A protein surface that mixes oily side chains with hydroxyls, acids and exposed backbone is an awkward thing to bind. A partner has to cover the greasy parts while paying for any polar group it takes away from water. Here that surface belongs to a GFA family protein from Pseudomonadota, and the binder is a nanobody.

Target sequence: MRYMGGCHCGNIEIEIDGELTAALSCNCSICSKKGALLWAVPHDRLKVRAVEEPARYLFNNHVIVHRFCAKCGMHPYGEDAAEQPGRSAYVNIRCLEEVDLASVPRVEFDGRSIL

Starting nanobody: EVQLVESGGGLVQAGESLRLSCAASGSIDEYAIGGWYRQPPGKQREGVAAILYTGSAYYAESVKGRFAISKANAKNTVYLQMNSLRPEDTAVYYCKVDDTGPDYWGQGTQVTVSS

Predicted structure:
């Protein structure tokens, strides 16, 4: 199934091909502040188009790049920093069109203990 | 109902390696997160490593570069390769599977590293 989304101002558009059956709820310090519900997908399933390149934030061990729109402040996705086989993207499903968030089951990820 | 069984623990000397296995019986969601935790003597349980269904792996700083988490989906099994073991790695190691339903924990396997 194909999903479309992006930031609020239209700068960042995302397209994901996959089946959204669960979302990750991470308890790490940045995820607890932004309230993201993350859909982990193989990175090649995510297409990003932007007028201005999405801004980057890395913290702690610099393993995950958090991507956001510098114009409107929304965080549509993140990605593993290392470009290796098995690289993941982390789609913020709050930024997807036509997703009933209440209907998506959640898997707790203990990022505080491991990231 | 899912049961997790750890194996591969034991007594080794510092600098040696061990490989822990965690075999799951029953049905696990394809989005489940595999993880390893440990409880050192007299201390609280702490996170060691996690692996997402996408193959992305994450590690606590104290084990990064020495431990490697992996999985074999066909065998419904999560592994922890522990290299360059140190006395401070002595602990009971627990497998955990985070699912959209209840979390599942193994019974634990003892790892003892002597100097």
């Amino acid at each position: 199934m194909r999903y479309m989304g992006g930031c609020h101002c239209g700068n960042i558009e995302i397209e994901i091909d996959g089946e959204l059956t669960a979302a990750l709820s991470c308890n790490c310090s940045i995820c607890s502040k932004k309230g993201a519900l993350l859909w982990a997908v193989p990175h090649d399933r995510l297409k990003v188009r932007a007028v201005e390149e999405p801004a980057r934030y890395l913290f702690n061990n610099h393993v995950i790049v958090h991507r956001f729109c510098a114009k409107c402040g929304m965080h549509p996705y993140g990605e593993d920093a290392a470009e290796q086989p098995g690289r993941s993207a982390y789609v913020n499903i709050r930024c997807l069109e036509e997703v009933d968030l209440a209907s998506v089951p959640r898997v707790e990820f203990d990022g505080r203990s491991i990231l | 109902e899912v049961q997790l069984v750890e194996s591969g623990g034991g007594l080794v000397q510092a600098g040696e390696s061990l490989r822990l296995s965690c075999a799951a019986s029953g049905s696990i969601d394809e989005y489940a997160i595999g993880g390893w935790y440990r409880q050192p003597p007299g201390k609280q349980r702490e996170g060691v490593a996690a692996i997402l269904y996408t193959g992305s792996a994450y590690y606590a700083e104290s084990v990064k570069g020495r431990f490697a988490i992996s999985k074999a989906n066909a065998k419904n099994t999560v592994y922890l390769q522990m290299n360059s073991l140190r006395p401070e790695d002595t602990a009971v190691y627990y497998c955990k599977v985070d699912d959209t339903g209840p979390d599942y924990w193994g019974q634990g396997t003892q790892v003892t590293v002597s100097s």

Nothing here comes from an experiment: every structure and every effect on binding is a computed prediction. Residues are numbered sequentially along each chain, without an antibody numbering scheme. All mutations are in the nanobody, and each variant is built on and compared with the reference, the best design so far.

Q: What does Tyr31→Asp do in CDR1, the first binding loop?

A: It ranks about the same, and the reference stays. Tyrosine hydrogen-bonds to the target's Thr21 and Glu19 backbone and rests against Thr21 and Ala22. Aspartate keeps the Thr21 bond and the Ala22 contact, suggesting that the ring's extra reach adds little.

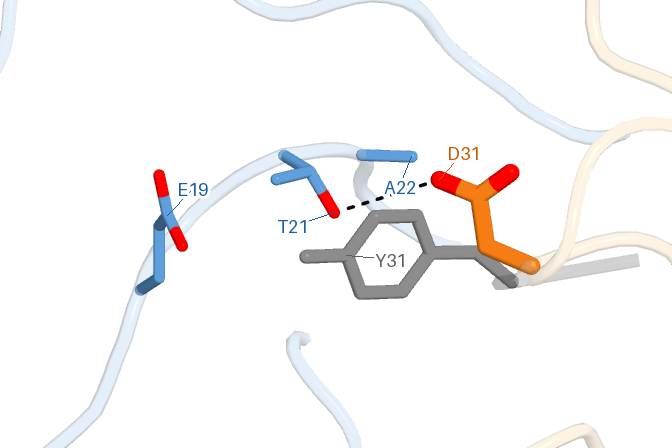
Tyr31→Asp beside target Glu19, Thr21 and Ala22, with the old side chain gray, the new one orange and target residues blue. Dashes in these pictures mark polar contacts in a single prediction; some don't hold up in repeat predictions, and the text doesn't count them.

Q: What about Leu52→Gly, in CDR2?

A: This is predicted to impair binding severely and is dropped. Leucine lies against target Tyr90, whereas the glycine variant has no reliable docking arrangement. Removing the side chain probably leaves a hydrophobic gap and loosens the loop.

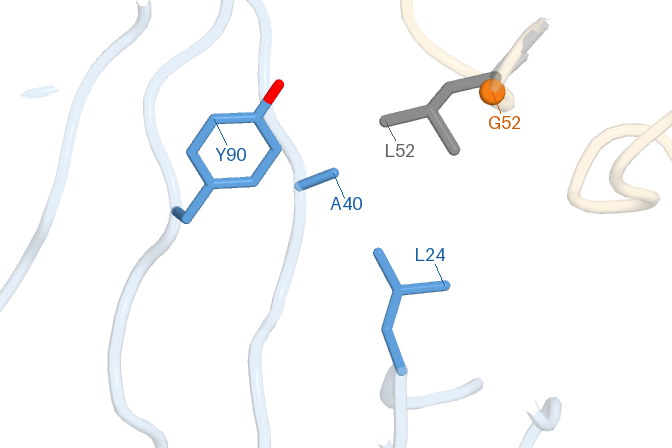
Leu52→Gly laid onto the reference pose, with target Leu24, Ala40 and Tyr90.

Q: How do Gly55→His and Tyr58→Gln fare together in CDR2?

A: The pair ranks far lower and is discarded. Gly55 only grazes target Gly86, but Tyr58 covers the target's Val63, Ile64 and Leu115 and hydrogen-bonds to its Asp80 and Tyr90. The variant cannot be placed with confidence. Glutamine may cover that oily patch poorly, or histidine may strain the loop.

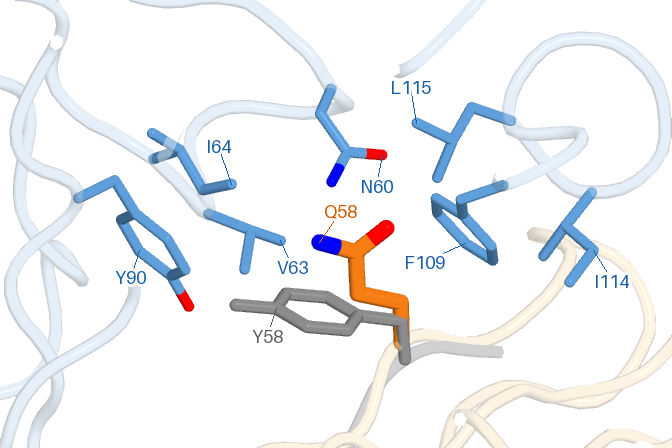
Tyr58→Gln among target Val63, Ile64, Tyr90 and Leu115.

Q: What happens with Thr54→Val, which trades a CDR2 hydroxyl for a methyl?

A: The ranking barely moves, so threonine stays. It touches target Ala40 and Val41 and hydrogen-bonds to Ser88, while valine keeps only Ala40. The nanobody's Leu52 also loses target Tyr90, and its Ser56 loses a bond to the target's Gly86 backbone. The contacts do not explain why these losses cost so little.

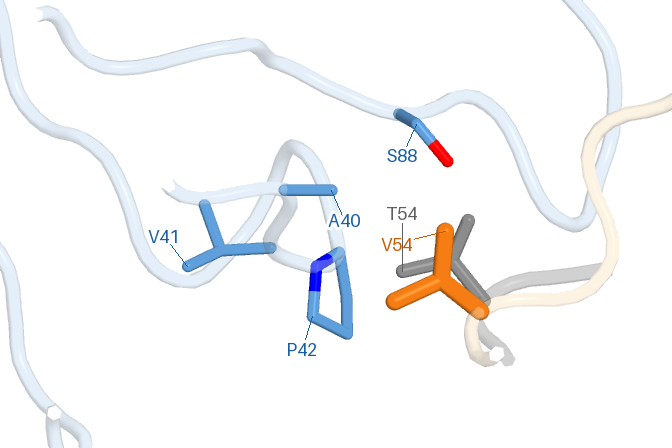
Thr54→Val near target Ala40, Val41 and Ser88.

Q: And Tyr31→Phe with Ser56→Thr?

A: Binding is predicted to be impaired, and neither is kept. No dependable pose emerges. Phenylalanine lacks the hydroxyl that tyrosine offers target Thr21, while threonine's extra methyl could disturb serine's hydrogen bonds to target Asp80, Ser88 and the Gly86 backbone. Either could be responsible.

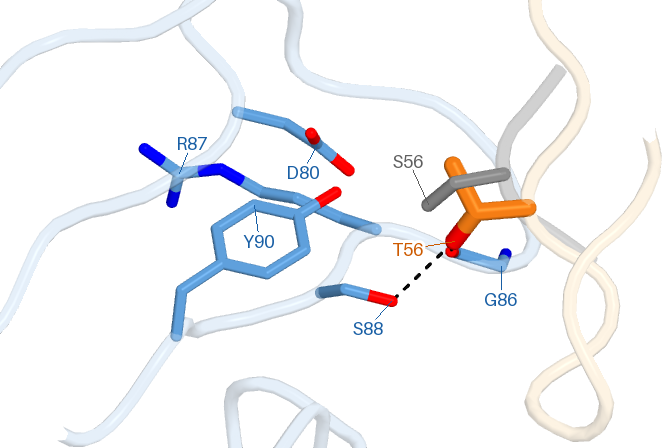
Ser56→Thr beside target Asp80, Gly86 and Ser88.

Q: What comes of Tyr58→Glu plus Thr100→His, in CDR3?

A: It ranks far lower, leaving the reference in place. Tyr58 sits on the target's oily patch and Thr100 on its Pro105 and Val107, but the variant's placement is uncertain. Glutamate would bring a negative charge near both that patch and target Asp80, a plausible penalty, though histidine may contribute.

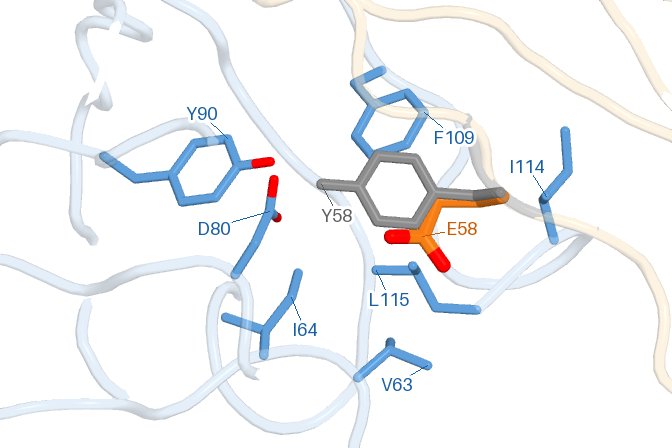
Tyr58→Glu laid onto the reference pose, with target Val63, Ile64, Asp80 and Leu115.

Q: What is the effect of Tyr53→Gln, in CDR2?

A: Predicted binding is essentially unchanged, and the mutation is not adopted. Tyrosine both leans on target Ala40 and hydrogen-bonds to its backbone. Glutamine retains just the bond, so the ring's packing appears dispensable.

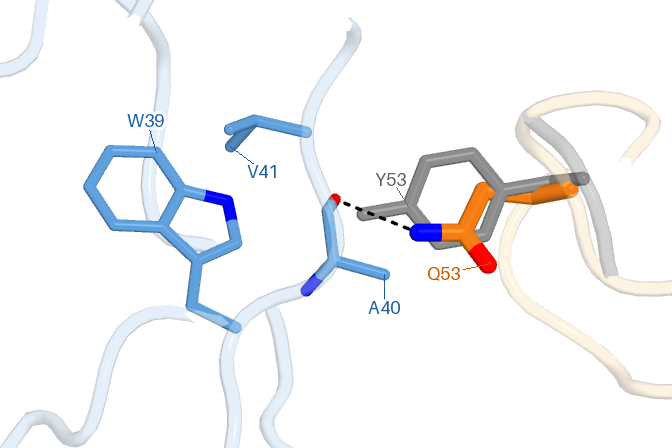
Tyr53→Gln next to target Trp39, Ala40 and Val41.

Q: How does Tyr58→Phe compare?

A: It ranks higher and becomes the reference. Phenylalanine gives up the hydrogen bonds to target Asp80 and Tyr90, keeps Val63, Ile64 and Leu115, and adds Phe109. The nanobody's Ser56 also loses its bond to the target's Gly86 backbone. A buried hydroxyl must repay the cost of leaving water, and this one perhaps does not.

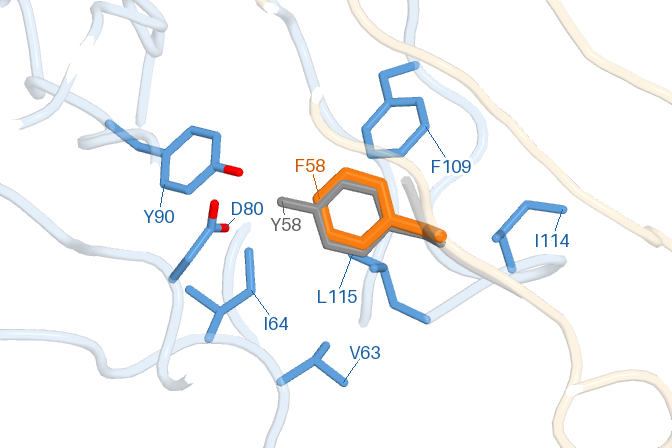
Tyr58→Phe among target Val63, Ile64, Asp80, Tyr90, Phe109 and Leu115.

Q: What does Tyr31→Asp do alongside Gly101→Arg, in CDR3?

A: The variant ranks level with the reference and is set aside. Aspartate touches target Ala22 but this time loses tyrosine's hydrogen bond and packing with Thr21. Neither glycine nor arginine at 101 engages the target consistently.

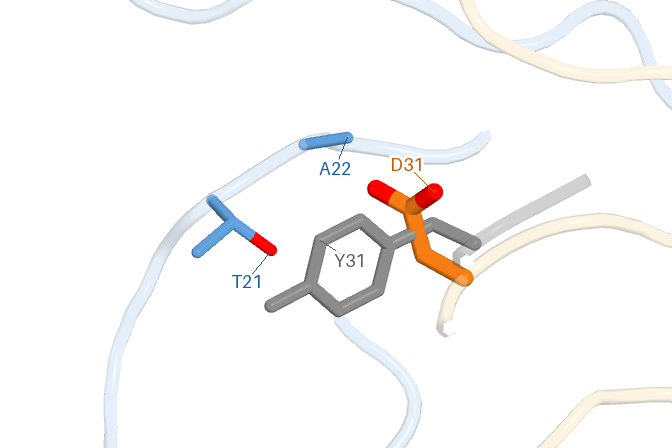
Tyr31→Asp beside target Thr21 and Ala22.

Q: What about Leu52→Phe with Tyr53→Arg?

A: Together they are predicted to impair binding and are rejected. Phenylalanine adds target Phe109 to leucine's current partners, Leu24 and Tyr90, but arginine lets go of Ala40. Elsewhere, nanobody Ile33 loses target Val107, nanobody Tyr37 loses its hydrogen bond to target Asp110, and nanobody Lys64 meets target Asn61. Such scattered changes suggest a shifted fit, which either mutation might cause.

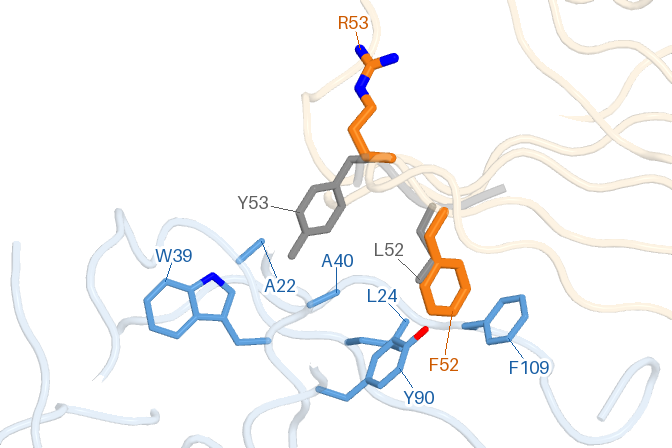
Leu52→Phe and Tyr53→Arg with target Leu24, Ala40, Tyr90 and Phe109.

Q: How do Tyr53→His and Thr54→Lys fare?

A: They rank far lower and go no further. The original residues hold target Ala40, Val41 and Ser88, and the variant finds no convincing pose. A long, charged lysine may not fit where compact threonine and valine do, but the mutations are not separated here.

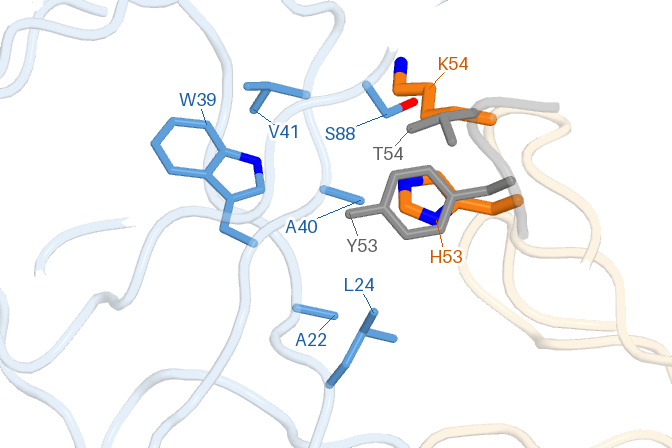
Tyr53→His and Thr54→Lys near target Ala40, Val41 and Ser88.

Q: What if Ala50→Pro, in CDR2, accompanies Leu52→Phe?

A: A large impairment of binding is predicted, so the reference stands. Alanine touches target Phe109 and Ile114, and leucine touches Leu24 and Tyr90, but the variant has no trustworthy pose. Proline removes a backbone NH and may distort the strand, on top of any crowding from phenylalanine.

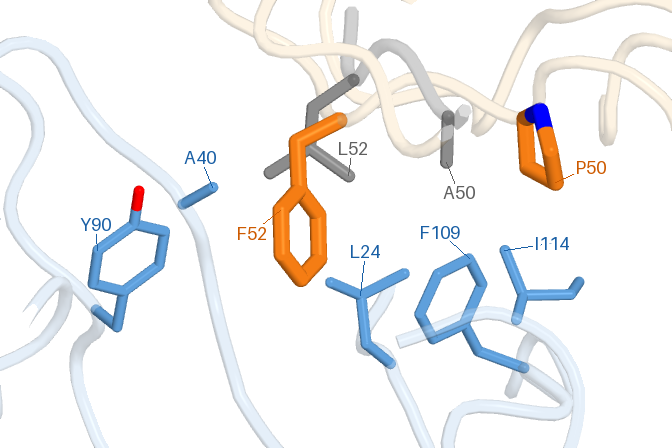
Ala50→Pro and Leu52→Phe with target Leu24, Tyr90, Phe109 and Ile114.

Q: And Leu52→Ser on its own?

A: Serine ranks far lower and is not retained. Leucine's fit against target Leu24 and Tyr90 gives way to an uncertain pose. Together with the glycine result, this suggests that the position needs nonpolar bulk.

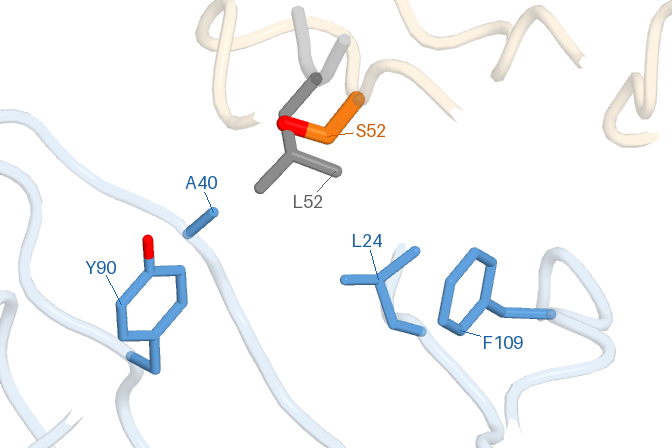
Leu52→Ser near target Leu24, Ala40, Tyr90 and Phe109.

Q: What happens when Leu52→Gly is paired with Asp98→Phe, in CDR3?

A: The pair is predicted to impair binding badly and is dropped. Again the docking is unresolved. Asp98 merely brushes target Val107 and Glu108, and since losing leucine is so damaging by itself, little can be learned about phenylalanine at 98.

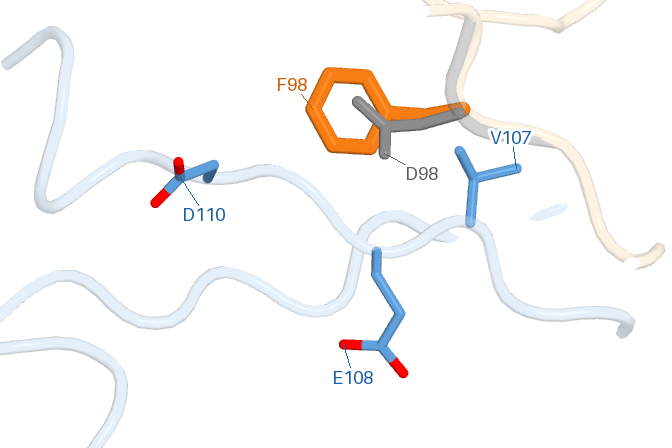
Asp98→Phe laid onto the reference pose, with target Val107, Glu108 and Asp110.

Q: How about Phe58→Leu with Asp99→Glu, in CDR3?

A: The ranking holds about steady, and the reference is kept. Leucine retains target Phe109 and Leu115 but loses Val63 and Ile64, while residue 99 still only skims the target around Arg106. Nanobody Gly47 gains a backbone-to-backbone hydrogen bond with target Ser113, and nanobody Glu61 bonds to target Asn61. These may offset the lost packing and the lost bond from nanobody Tyr37 to target Asp110.

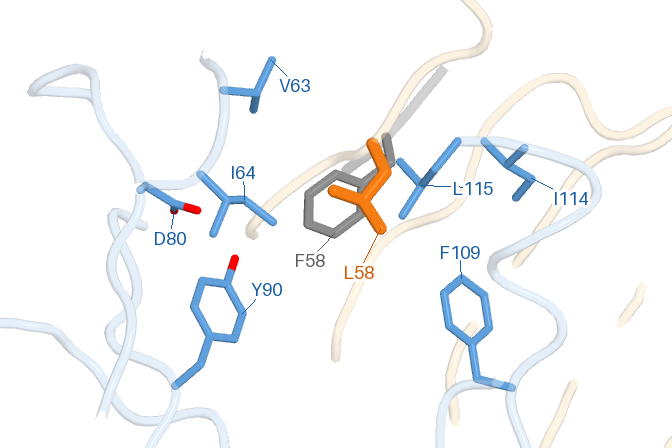
Phe58→Leu among target Val63, Ile64, Phe109 and Leu115.

Q: What do Tyr31→Asp and Tyr53→His do together?

A: They are predicted to improve binding, and both enter the reference. Aspartate keeps the hydrogen bond to target Thr21 and the Ala22 contact but no longer packs against Thr21. Histidine preserves tyrosine's backbone bond and packing at target Ala40. The contacts do not account for the gain. Aspartate's earlier neutral results point toward histidine, which is never tested alone.

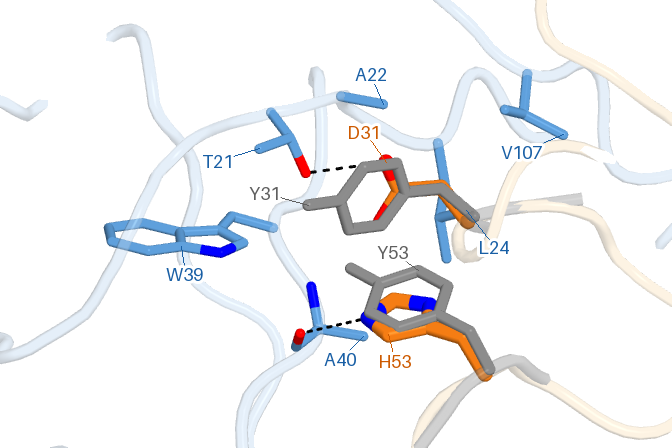
Tyr31→Asp and Tyr53→His with target Thr21, Ala22 and Ala40.

Q: What does Asp103→Thr do in CDR3?

A: This variant ranks higher and takes over as the reference. Neither side chain has a lasting target contact, yet nanobody Leu52 gains target Phe109, nanobody Phe58 gains target Ile114, and nanobody Asp98 settles against target Glu108. The effect seems indirect, perhaps through loop shape or the removal of a negative charge.

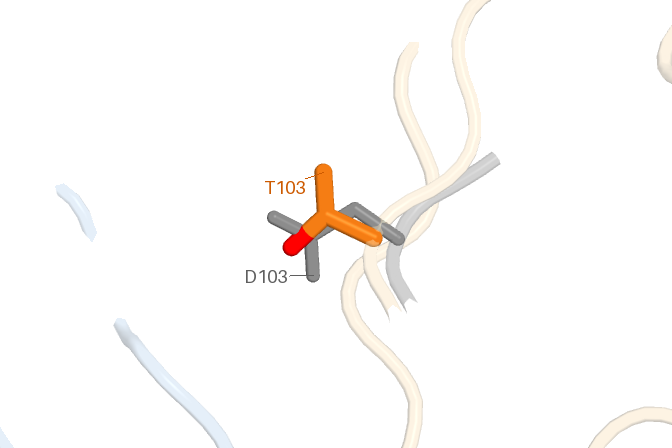
Asp103→Thr, with no target residue close enough to be drawn.

Q: What follows from Asp31→Trp and Ile33→Lys, both in CDR1?

A: The combination ranks far lower and is discarded. Aspartate meets target Thr21 and Ala22, and isoleucine nestles against Leu24, Val107 and Phe109, but the variant lacks a credible pose. Burying lysine's charge among those oily residues is probably costly, although tryptophan's bulk could also matter.

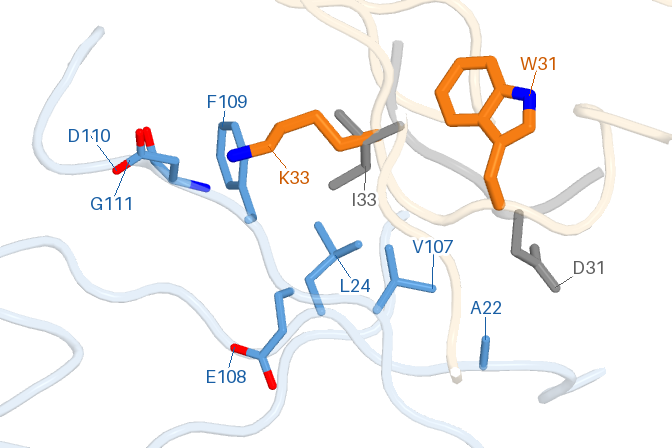
Asp31→Trp and Ile33→Lys laid onto the reference pose, with target Ala22, Leu24, Val107 and Phe109.

Q: How does Asp31→His fare with Pro102→Gly, in CDR3?

A: Binding is predicted to improve, and both mutations are carried forward. Histidine keeps aspartate's hydrogen bond to target Thr21 and its Ala22 contact, and restores packing on Thr21. Residue 102 makes no stable target contact in either form, and nanobody Thr100 loses target Val107. The gain could come from histidine's fit, a more flexible CDR3, or both.

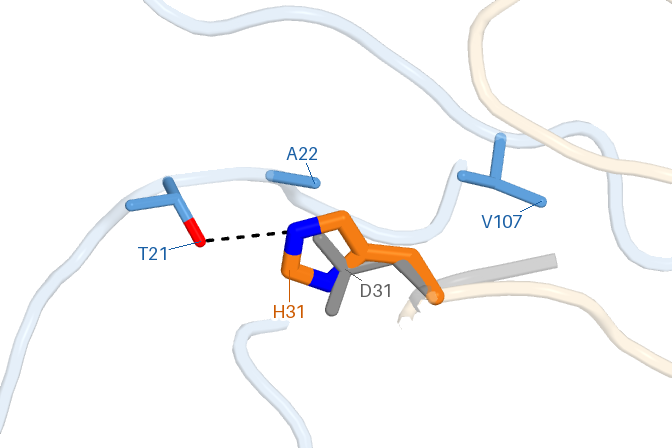
Asp31→His near target Thr21, Ala22 and Val107.

That variant is the best overall. It carries Tyr31→His, Tyr53→His, Tyr58→Phe, Pro102→Gly and Asp103→Thr, ranks far higher than the starting nanobody, and has a confidently predicted interface.

Final nanobody: EVQLVESGGGLVQAGESLRLSCAASGSIDEHAIGGWYRQPPGKQREGVAAILHTGSAFYAESVKGRFAISKANAKNTVYLQMNSLRPEDTAVYYCKVDDTGGTYWGQGTQVTVSS

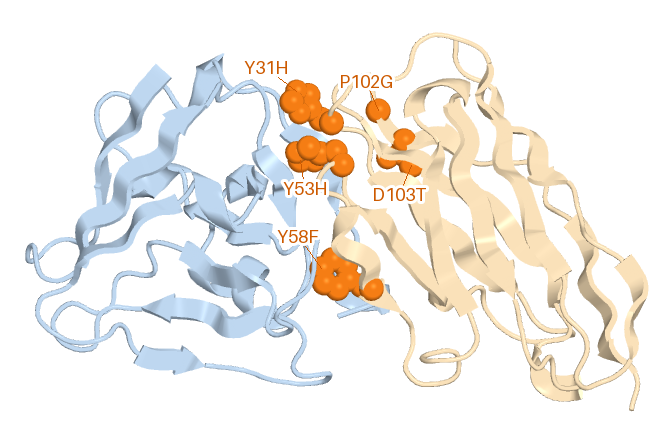
The final complex, with the target pale blue, the nanobody pale orange and side chains that differ from the start as orange spheres.

What does this target want from a binder? The predictions favor a hydrophobic core. Nanobody Leu52 covers target Leu24, Tyr90 and Phe109, with nanobody Ile33 alongside. Nanobody position 58 suits a nonpolar side chain, with phenylalanine preferred to tyrosine over target Val63, Ile64, Phe109, Ile114 and Leu115.

Around that core, they favor moderately sized hydrogen-bonding residues: histidine at nanobody position 31 for target Thr21, and at 53 for the target's Ala40 backbone. Compact Thr54 and Ser56 on the nanobody serve target Ser88 and Asp80, though valine is tolerated at 54, and framework Tyr37 bonds to target Asp110. CDR3 touches the target lightly, and its favored Thr103 appears to act indirectly.

The clearest thing to avoid is shrinking nanobody Leu52 to glycine or serine. Lysine at 33 or 54, glutamine or glutamate at 58, proline at 50 and phenylalanine at 52 also look risky, but each appears only alongside another mutation, so those warnings are tentative.